Q: The target is a high-potential iron-sulfur protein from Gammaproteobacteria: MPTRRNFLKTTAGLALIPLVNLPVTARAAEKVTEDDPTAMAMKYHHDATAAPRADKSGTAAADQFCHNCQFYTAADEGWGGCALFQNRLVAAEGWCIGWVPKAG

The starting antibody Fv, numbered sequentially along its heavy (HC) and light (LC) chains, is: VH: EVQLVQSGAEVKKPGESLKISCKGSGYNFANSFIGWVRQMPGKGLEWMGIIFPVAGYTRYSPSFQGQVTISADKSISTAYLQWSSLKASDTAMYYCARVEIDGGDFTPDIWGQGTMVTVSS VL: DIQMTQSPSTLSASVGDRVTITCRASQSISSYLAWYQQRPGKAPKLLIYKASSLQSGVPSRFSGSGSGTEFTLTISSLQPDDFATYYCQHTDIPPTPLTFGQGTKVEIK

In silico complex, binder last:
């Protein structure tokens, strides 16, 4: 973890300029937990087979996973960012009620 | 009971800024989508965009991208629609609506009463 | 973007008539379609979601049918409160805009 980034503005106080927080590497996205309030509201599960999935035209419930959802972007093995969770990581084999198929 | 209550009518001049509001009550506002719809006088409904308040996730219809800002303050259960510089062509009724998710379907089910915005010299 | 085209744009009818409004999508939207009623000076009101499911509190004279690209709203026996403008909207696939049809005005004959 670096480091400040701050060259452009004042150094008054302890709050320094960040952009530089460019040498601050982009922070690793945190994993969503199933007890997170948004996760509970969206009925998110790490394991889609435990989730209350329902058929959607073109995709049976059993074929719905985070990894084939429009809001998902793969990141780590088995995990990806979800736009509905502030780009925090969701399990690739998970699901939530916001699931919609990835556009072609 | 679920309600969306919008701010009152506005009469503005071209070039002025404006921020109108939509306050939700009776449901979990932060974890529900809110959409915005424009209706120009005598015309049909136009989808403007959507926000998911807890995440700040927004998506705009192409014709509104860069023309308005959709935002929310989940701490007061309020969504906003904002212009930095109004034009006469922004004269319209503006509605907010809660967008319900049901099996991947995104349906506006509860609507605010509308905010009339009149922009004239 | 998916374009939604309603027909007719305007129709005249009498109380008791059966009214049929058609909505066409420029590409398949499966059953992800909603119908709204808007009376003059009022906000739109959801009537039908998922093409054929009746919203709670909506009278049973309203019904919806269709899938894919062709959809129909039917009012089995028109009532005085039903003189309004009706809109279809596709509700499929964010981030695609949830576009409306241009509307159908139902006027008293």
């Amino acid at each position: 973890m670096p480091t400040r980034r701050n060259f452009l503005k004042t150094t008054a106080g302890l709050a320094l300029i960040p952009l530089v927080n460019l040498p601050v590497t982009a922070r690793a996205a945190e994993k969503v937990t199933e007890d997170d309030p948004t996760a509970m509201a969206m009925k998110y599960h790490h394991d889609a087979t435990a989730a209350p999935r329902a058929d959607k035209s073109g995709t049976a419930a059993a074929d719905q996973f985070c990894h084939n959802c429009q809001f998902y972007t793969a990141a780590d093995e088995g995990w990806g960012g979800c736009a509905l969770f502030q780009n925090r990581l969701v399990a690739a084999e998970g699901w939530c009620i916001g699931w919609v198929p990835k556009a072609g | 009971e679920v309600q969306l209550v919008q701010s009152g009518a506005e009469v503005k001049k071209p070039g002025e800024s404006l921020k109108i509001s939509c306050k939700g009550s009776g449901y979990n506002f932060a974890n529900s989508f809110i959409g915005w719809v424009r209706q120009m006088p005598g015309k049909g409904l136009e989808w403007m965009g959507i926000i998911f308040p807890v995440a700040g996730y927004t998506r705009y219809s192409p014709s509104f991208q860069g023309q308005v800002t959709i935002s929310a303050d989940k701490s007061i259960s309020t969504a906003y629609l904002q212009w930095s510089s109004l034009k006469a062509s922004d004269t319209a009724m503006y509605y907010c609506a809660r967008v319900e998710i049901d099996g991947g379907d995104f349906t506006p089910d509860i609507w605010g009463q509308g905010t009339m915005v009149t922009v004239s010299s | 973007d998916i374009q939604m085209t309603q027909s007719p744009s305007t129709l005249s009818a009498s109380v008791g008539d059966r009214v049929t409004i058609t909505c066409r999508a420029s590409q398949s939207i499966s059953s992800y379609l909603a119908w709204y009623q808007q009376r003059p000076g009022k906000a739109p009101k959801l009537l039908i979601y998922k093409a054929s499911s009746l919203q709670s509190g909506v009278p049973s004279r309203f019904s919806g049918s269709g899938s894919g690209t062709e959809f129909t709203l039917t009012i089995s026996s028109l009532q005085p409160d039903d003189f309004a403008t009706y809109y279809c909207q596709h509700t499929d696939i964010p981030p695609t805009p949830l576009t409306f049809g241009q509307g159908t005005k139902v006027e008293i004959k």

A: All structures and outcomes here are computed, with each effect judged by comparing predicted interfaces rather than by measurement.

Q: HC Phe33, in CDR-H1, rests against target Leu84. What does Phe33Ile do?

A: The modelled interface deteriorates, so the start remains the reference. No reliable pose emerges. A shorter, branched side chain probably cannot replace the ring's broad contact with the leucine.

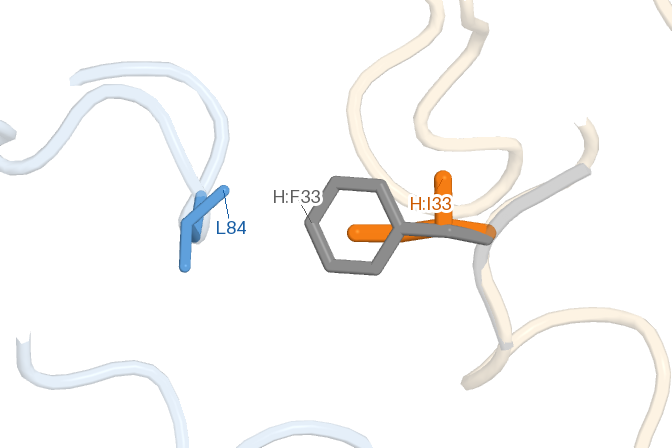
HC Phe33Ile overlaid on the reference pose near target Leu84, with the old side chain gray, the new one orange and target residues blue. The close-ups each come from a single predicted structure, whose polar contacts are dashed; the text goes by what most predictions agree on, which may be fewer bonds.

Q: In CDR-H2, HC Tyr57 lies against target Phe71 and Ala83. What about Tyr57Leu?

A: This design also has a poorer modelled interface, and its placement is uncertain. Leucine is hydrophobic but may lack the reach and flat face that suit a neighbouring phenylalanine.

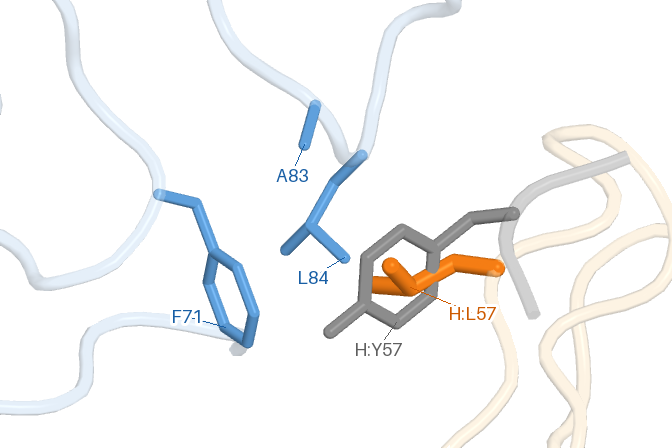
HC Tyr57Leu with target Phe71, Ala83 and Leu84.

Q: HC Asn28, in CDR-H1, has no consistent contact with the target. How does Asn28His fare?

A: The modelled interface worsens, and the antibody has no dependable pose. Since the asparagine had no steady contact to lose, the contacts do not explain this.

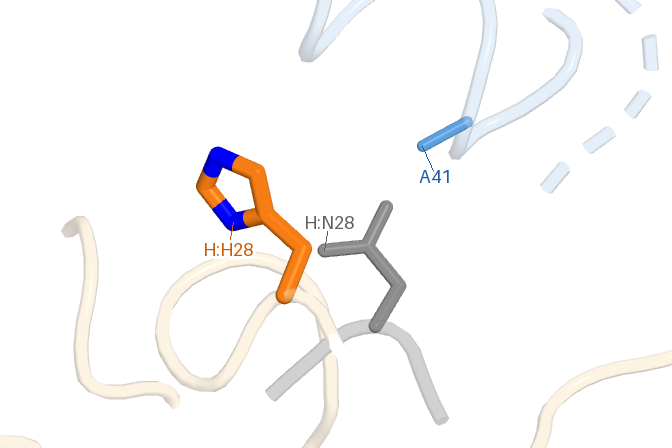
HC Asn28His with target Ala41.

Q: The backbone of HC Gly104, in CDR-H3, hydrogen-bonds to target Lys56. What follows from Gly104Trp?

A: A deterioration in the modelled interface, again without a trustworthy pose. Tryptophan may crowd this spot or disfavor a backbone shape that glycine adopts easily.

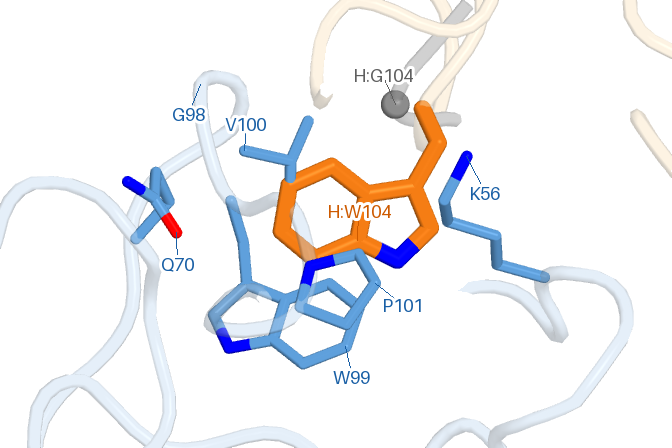
HC Gly104Trp overlaid on the reference pose, with target Lys56, Gln70 and Gly98 through Pro101.

Q: HC Phe52, in CDR-H2, touches target Thr38, Met42 and Leu84. What happens with Phe52Ala?

A: The modelled interface suffers, and the prediction settles on no clear arrangement. A methyl group presumably cannot span the three residues that the ring bridges.

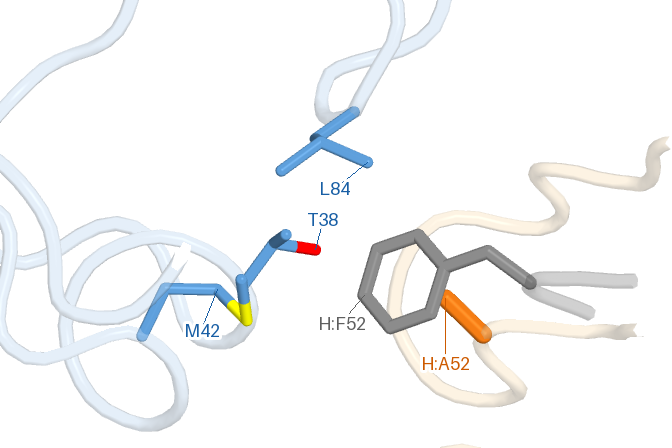
HC Phe52Ala with target Thr38, Met42 and Leu84.

Q: LC Ile93, in CDR-L3, makes no steady target contact. What does Ile93Tyr bring?

A: The modelled interface improves, and this design becomes the reference. The tyrosine only grazes target Lys56, Phe71 and Val100, while LC Asp92 gains a hydrogen bond to target Ser57. The benefit may come partly from settling the loop.

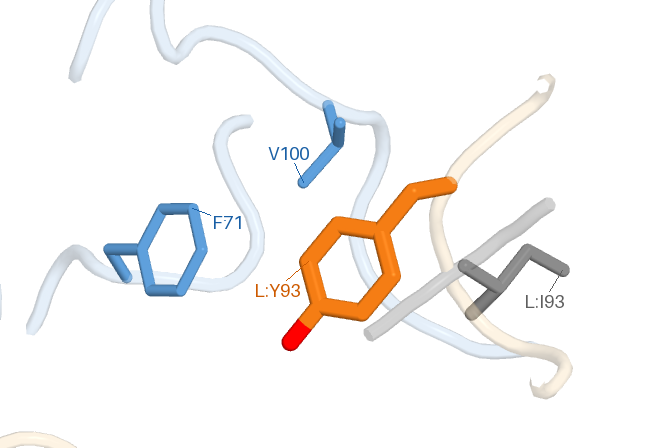
LC Ile93Tyr with target Phe71 and Val100.

Q: HC Phe106, in CDR-H3, sits against target Val100. And Phe106Trp?

A: Here the modelled interface improves greatly, and the edit joins LC Tyr93 in the reference. Tryptophan keeps the Val100 contact and also covers target Gly98. Glycine leaves the backbone accessible, which likely suits a broad ring.

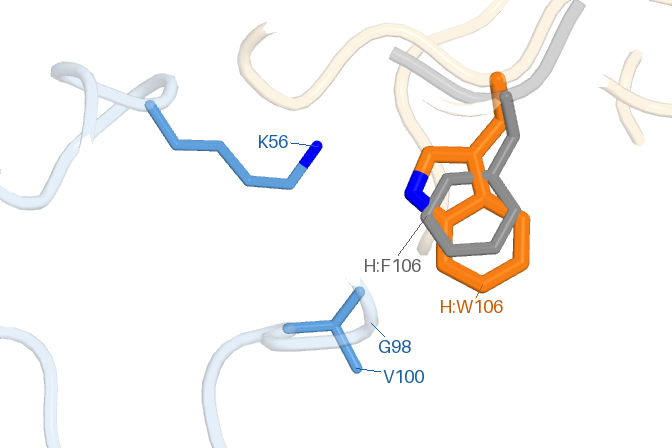
HC Phe106Trp with target Lys56, Gly98 and Val100.

Q: In the same loop, HC Ile101 meets target Ile97. How does Ile101Val compare?

A: The modelled interface deteriorates sharply. Valine still reaches Ile97, but HC Tyr57 loses a contact it has with target Leu84 in the reference. Removing one carbon may loosen the wider fit, though the contacts only partly explain so large an effect.

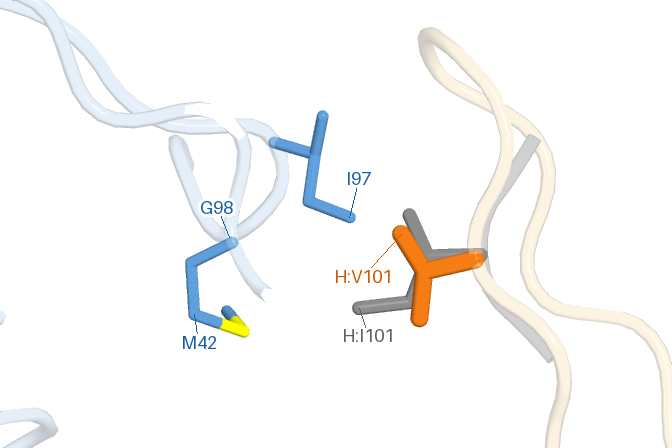
HC Ile101Val with target Met42, Ile97 and Gly98.

Q: HC Asn31, in CDR-H1, hydrogen-bonds to target Thr38 and nestles against it and Ala41. What about Asn31Gln?

A: The modelled interface gets worse. Glutamine keeps those contacts and even adds a hydrogen bond to the Thr38 backbone, so they offer no explanation. An extra bond does not guarantee a better prediction.

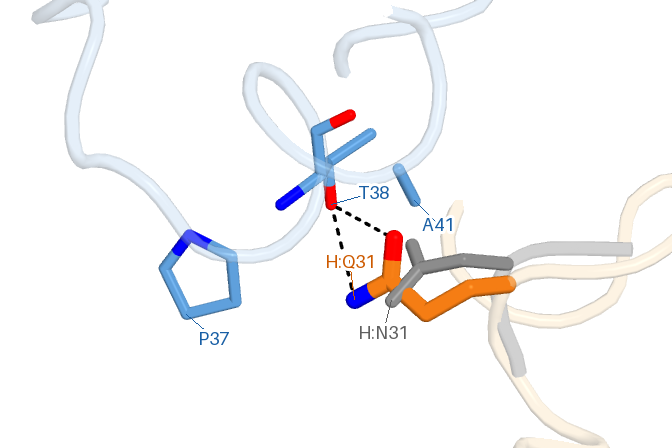
HC Asn31Gln with target Pro37, Thr38 and Ala41.

Q: Returning to HC Phe33 and its contact with target Leu84, what does Phe33Leu do?

A: It brings a large deterioration in the modelled interface and leaves the pose unresolved. With both leucine and isoleucine falling short, the ring's size or flatness seems to matter beyond hydrophobicity.

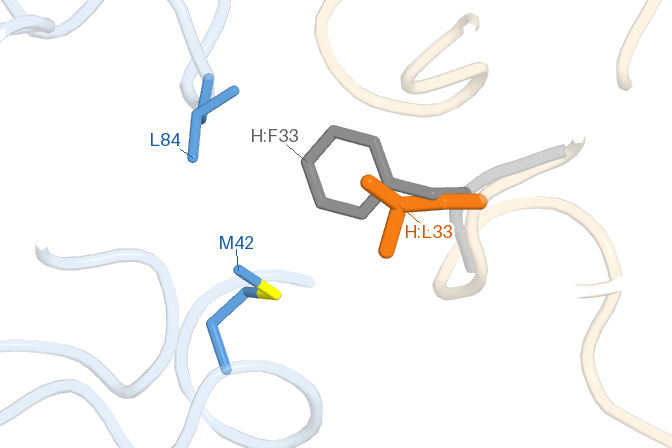
HC Phe33Leu overlaid on the reference pose, with target Met42 and Leu84.

Q: What if HC Ile101, the partner of target Ile97, undergoes Ile101Gly?

A: The modelled interface is much poorer. Glycine hardly reaches Ile97. HC Ala55 loses contact with target Gln86, and target Lys56 loses both its hydrogen bond to HC Gly104 and its salt bridge to LC Asp92. Together with valine, this suggests that isoleucine's full bulk supports contacts beyond its own.

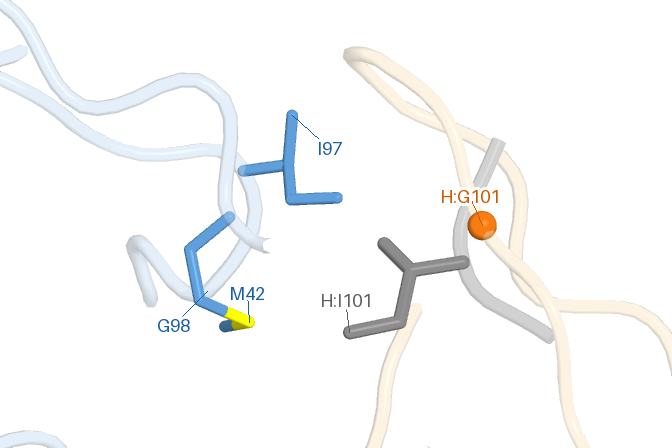
HC Ile101Gly with target Met42, Ile97 and Gly98.

Q: HC Trp106 covers target Gly98 and Val100. What comes of Trp106Tyr?

A: The modelled interface is essentially unchanged, and the reference keeps tryptophan. Tyrosine touches both residues and hydrogen-bonds to the Gly98 backbone. Reaching Gly98 may be what sets both rings apart from phenylalanine.

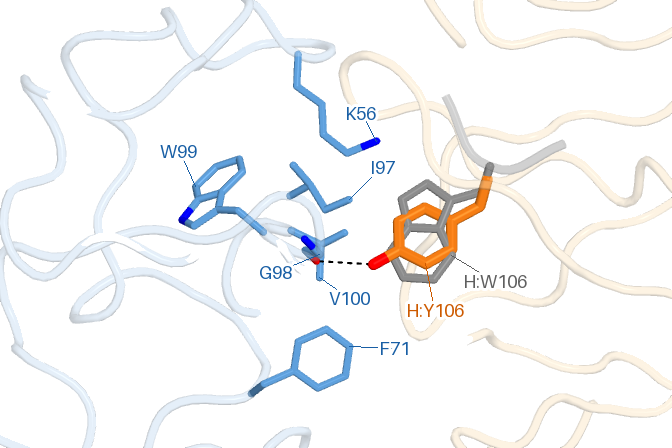
HC Trp106Tyr with target Lys56, Phe71 and Ile97 through Val100.

Q: HC Phe52 bridges target Thr38, Met42 and Leu84. How does Phe52Met fare?

A: The modelled interface deteriorates markedly, with no convincing pose. Methionine is sizeable and nonpolar, but its flexible chain probably cannot stand in for a rigid ring.

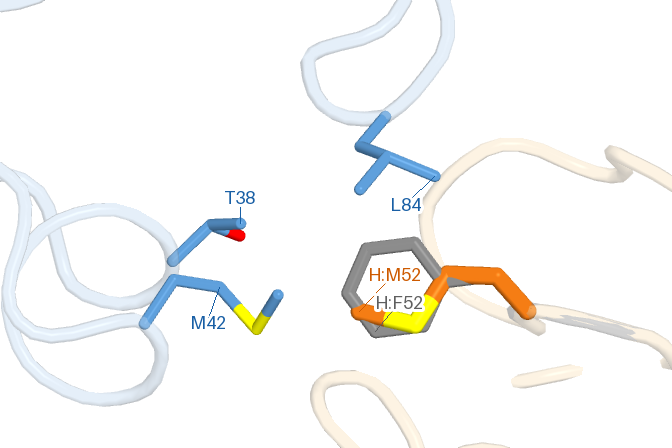
HC Phe52Met overlaid on the reference pose, with target Thr38, Met42 and Leu84.

Q: And Phe52Gln, replacing that HC ring against the same three target residues?

A: The modelled interface worsens greatly. The pose shifts, and glutamine retains only Met42. HC Phe33 picks up target Ile97 and HC Val54 meets target Pro37 and Ala41, but HC Asn31 loses its hold on Thr38 and Ala41. All three replacements suggest that the ring anchors the antibody's position.

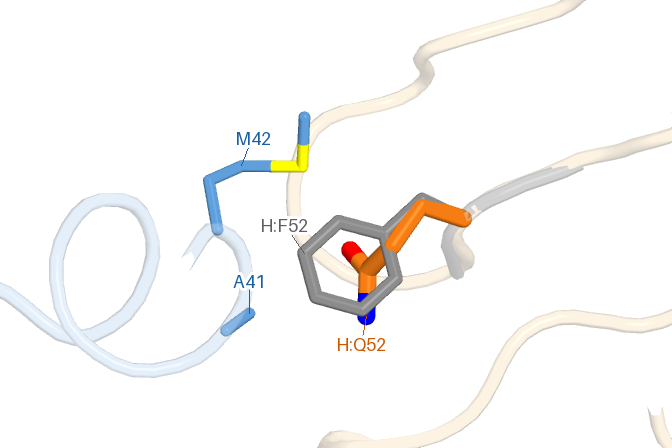
HC Phe52Gln with target Ala41 and Met42, the reference antibody overlaid on the new pose.

Q: LC Pro94, in CDR-L3, leans on target Val100. What does Pro94Ser do?

A: The modelled interface improves, making this design the reference. Serine contacts target Pro101, LC Pro95 now meets Val100, and LC Asp92 lies closely against target Ser57. Releasing proline's backbone constraint plausibly lets the loop fit better.

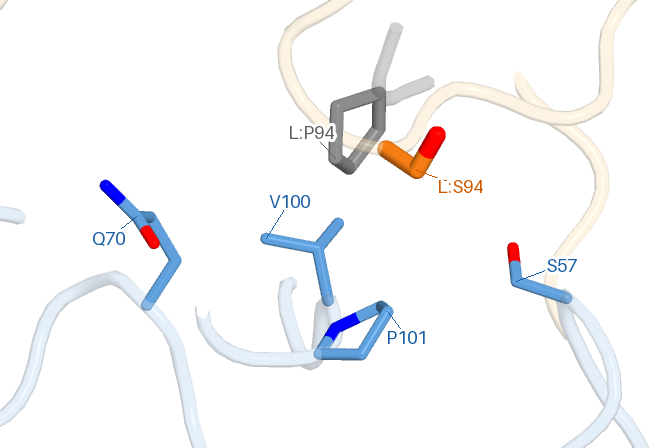
LC Pro94Ser with target Ser57, Gln70, Val100 and Pro101.

Q: Which design is best overall?

A: The one combining HC Phe106Trp with LC Ile93Tyr/Pro94Ser, whose modelled interface is confidently predicted and far better than the start's: VH: EVQLVQSGAEVKKPGESLKISCKGSGYNFANSFIGWVRQMPGKGLEWMGIIFPVAGYTRYSPSFQGQVTISADKSISTAYLQWSSLKASDTAMYYCARVEIDGGDWTPDIWGQGTMVTVSS VL: DIQMTQSPSTLSASVGDRVTITCRASQSISSYLAWYQQRPGKAPKLLIYKASSLQSGVPSRFSGSGSGTEFTLTISSLQPDDFATYYCQHTDYSPTPLTFGQGTKVEIK

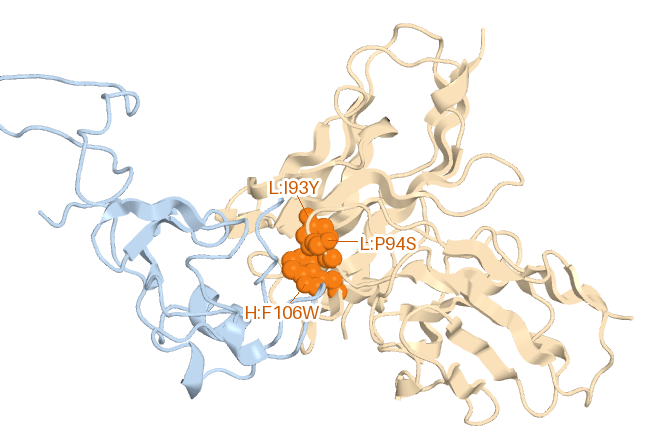
The final complex, with the target pale blue, the antibody pale orange and side chains that differ from the start as orange spheres.

Q: What does this target want from a binder?

A: The predictions favor aromatic rings around target Met42, Phe71 and Leu84: phenylalanine at HC 33 and 52, and tyrosine at HC 57. They favor isoleucine at HC 101 against target Ile97, and tryptophan or tyrosine at HC 106 over target Gly98. In CDR-L3, Tyr93 and Ser94 suit the stretch at target Val100 and Pro101.

The polar contacts to preserve are HC Asn31 with target Thr38, the HC Val54 backbone with target Gln86, and HC Gly104 and LC Asp92 with target Lys56, although Val54 and Asp92 are untested by edits.

The predictions argue against swapping those rings for nonaromatic side chains, shortening HC Ile101, lengthening HC Asn31, or placing tryptophan at HC 104 or histidine at HC 28.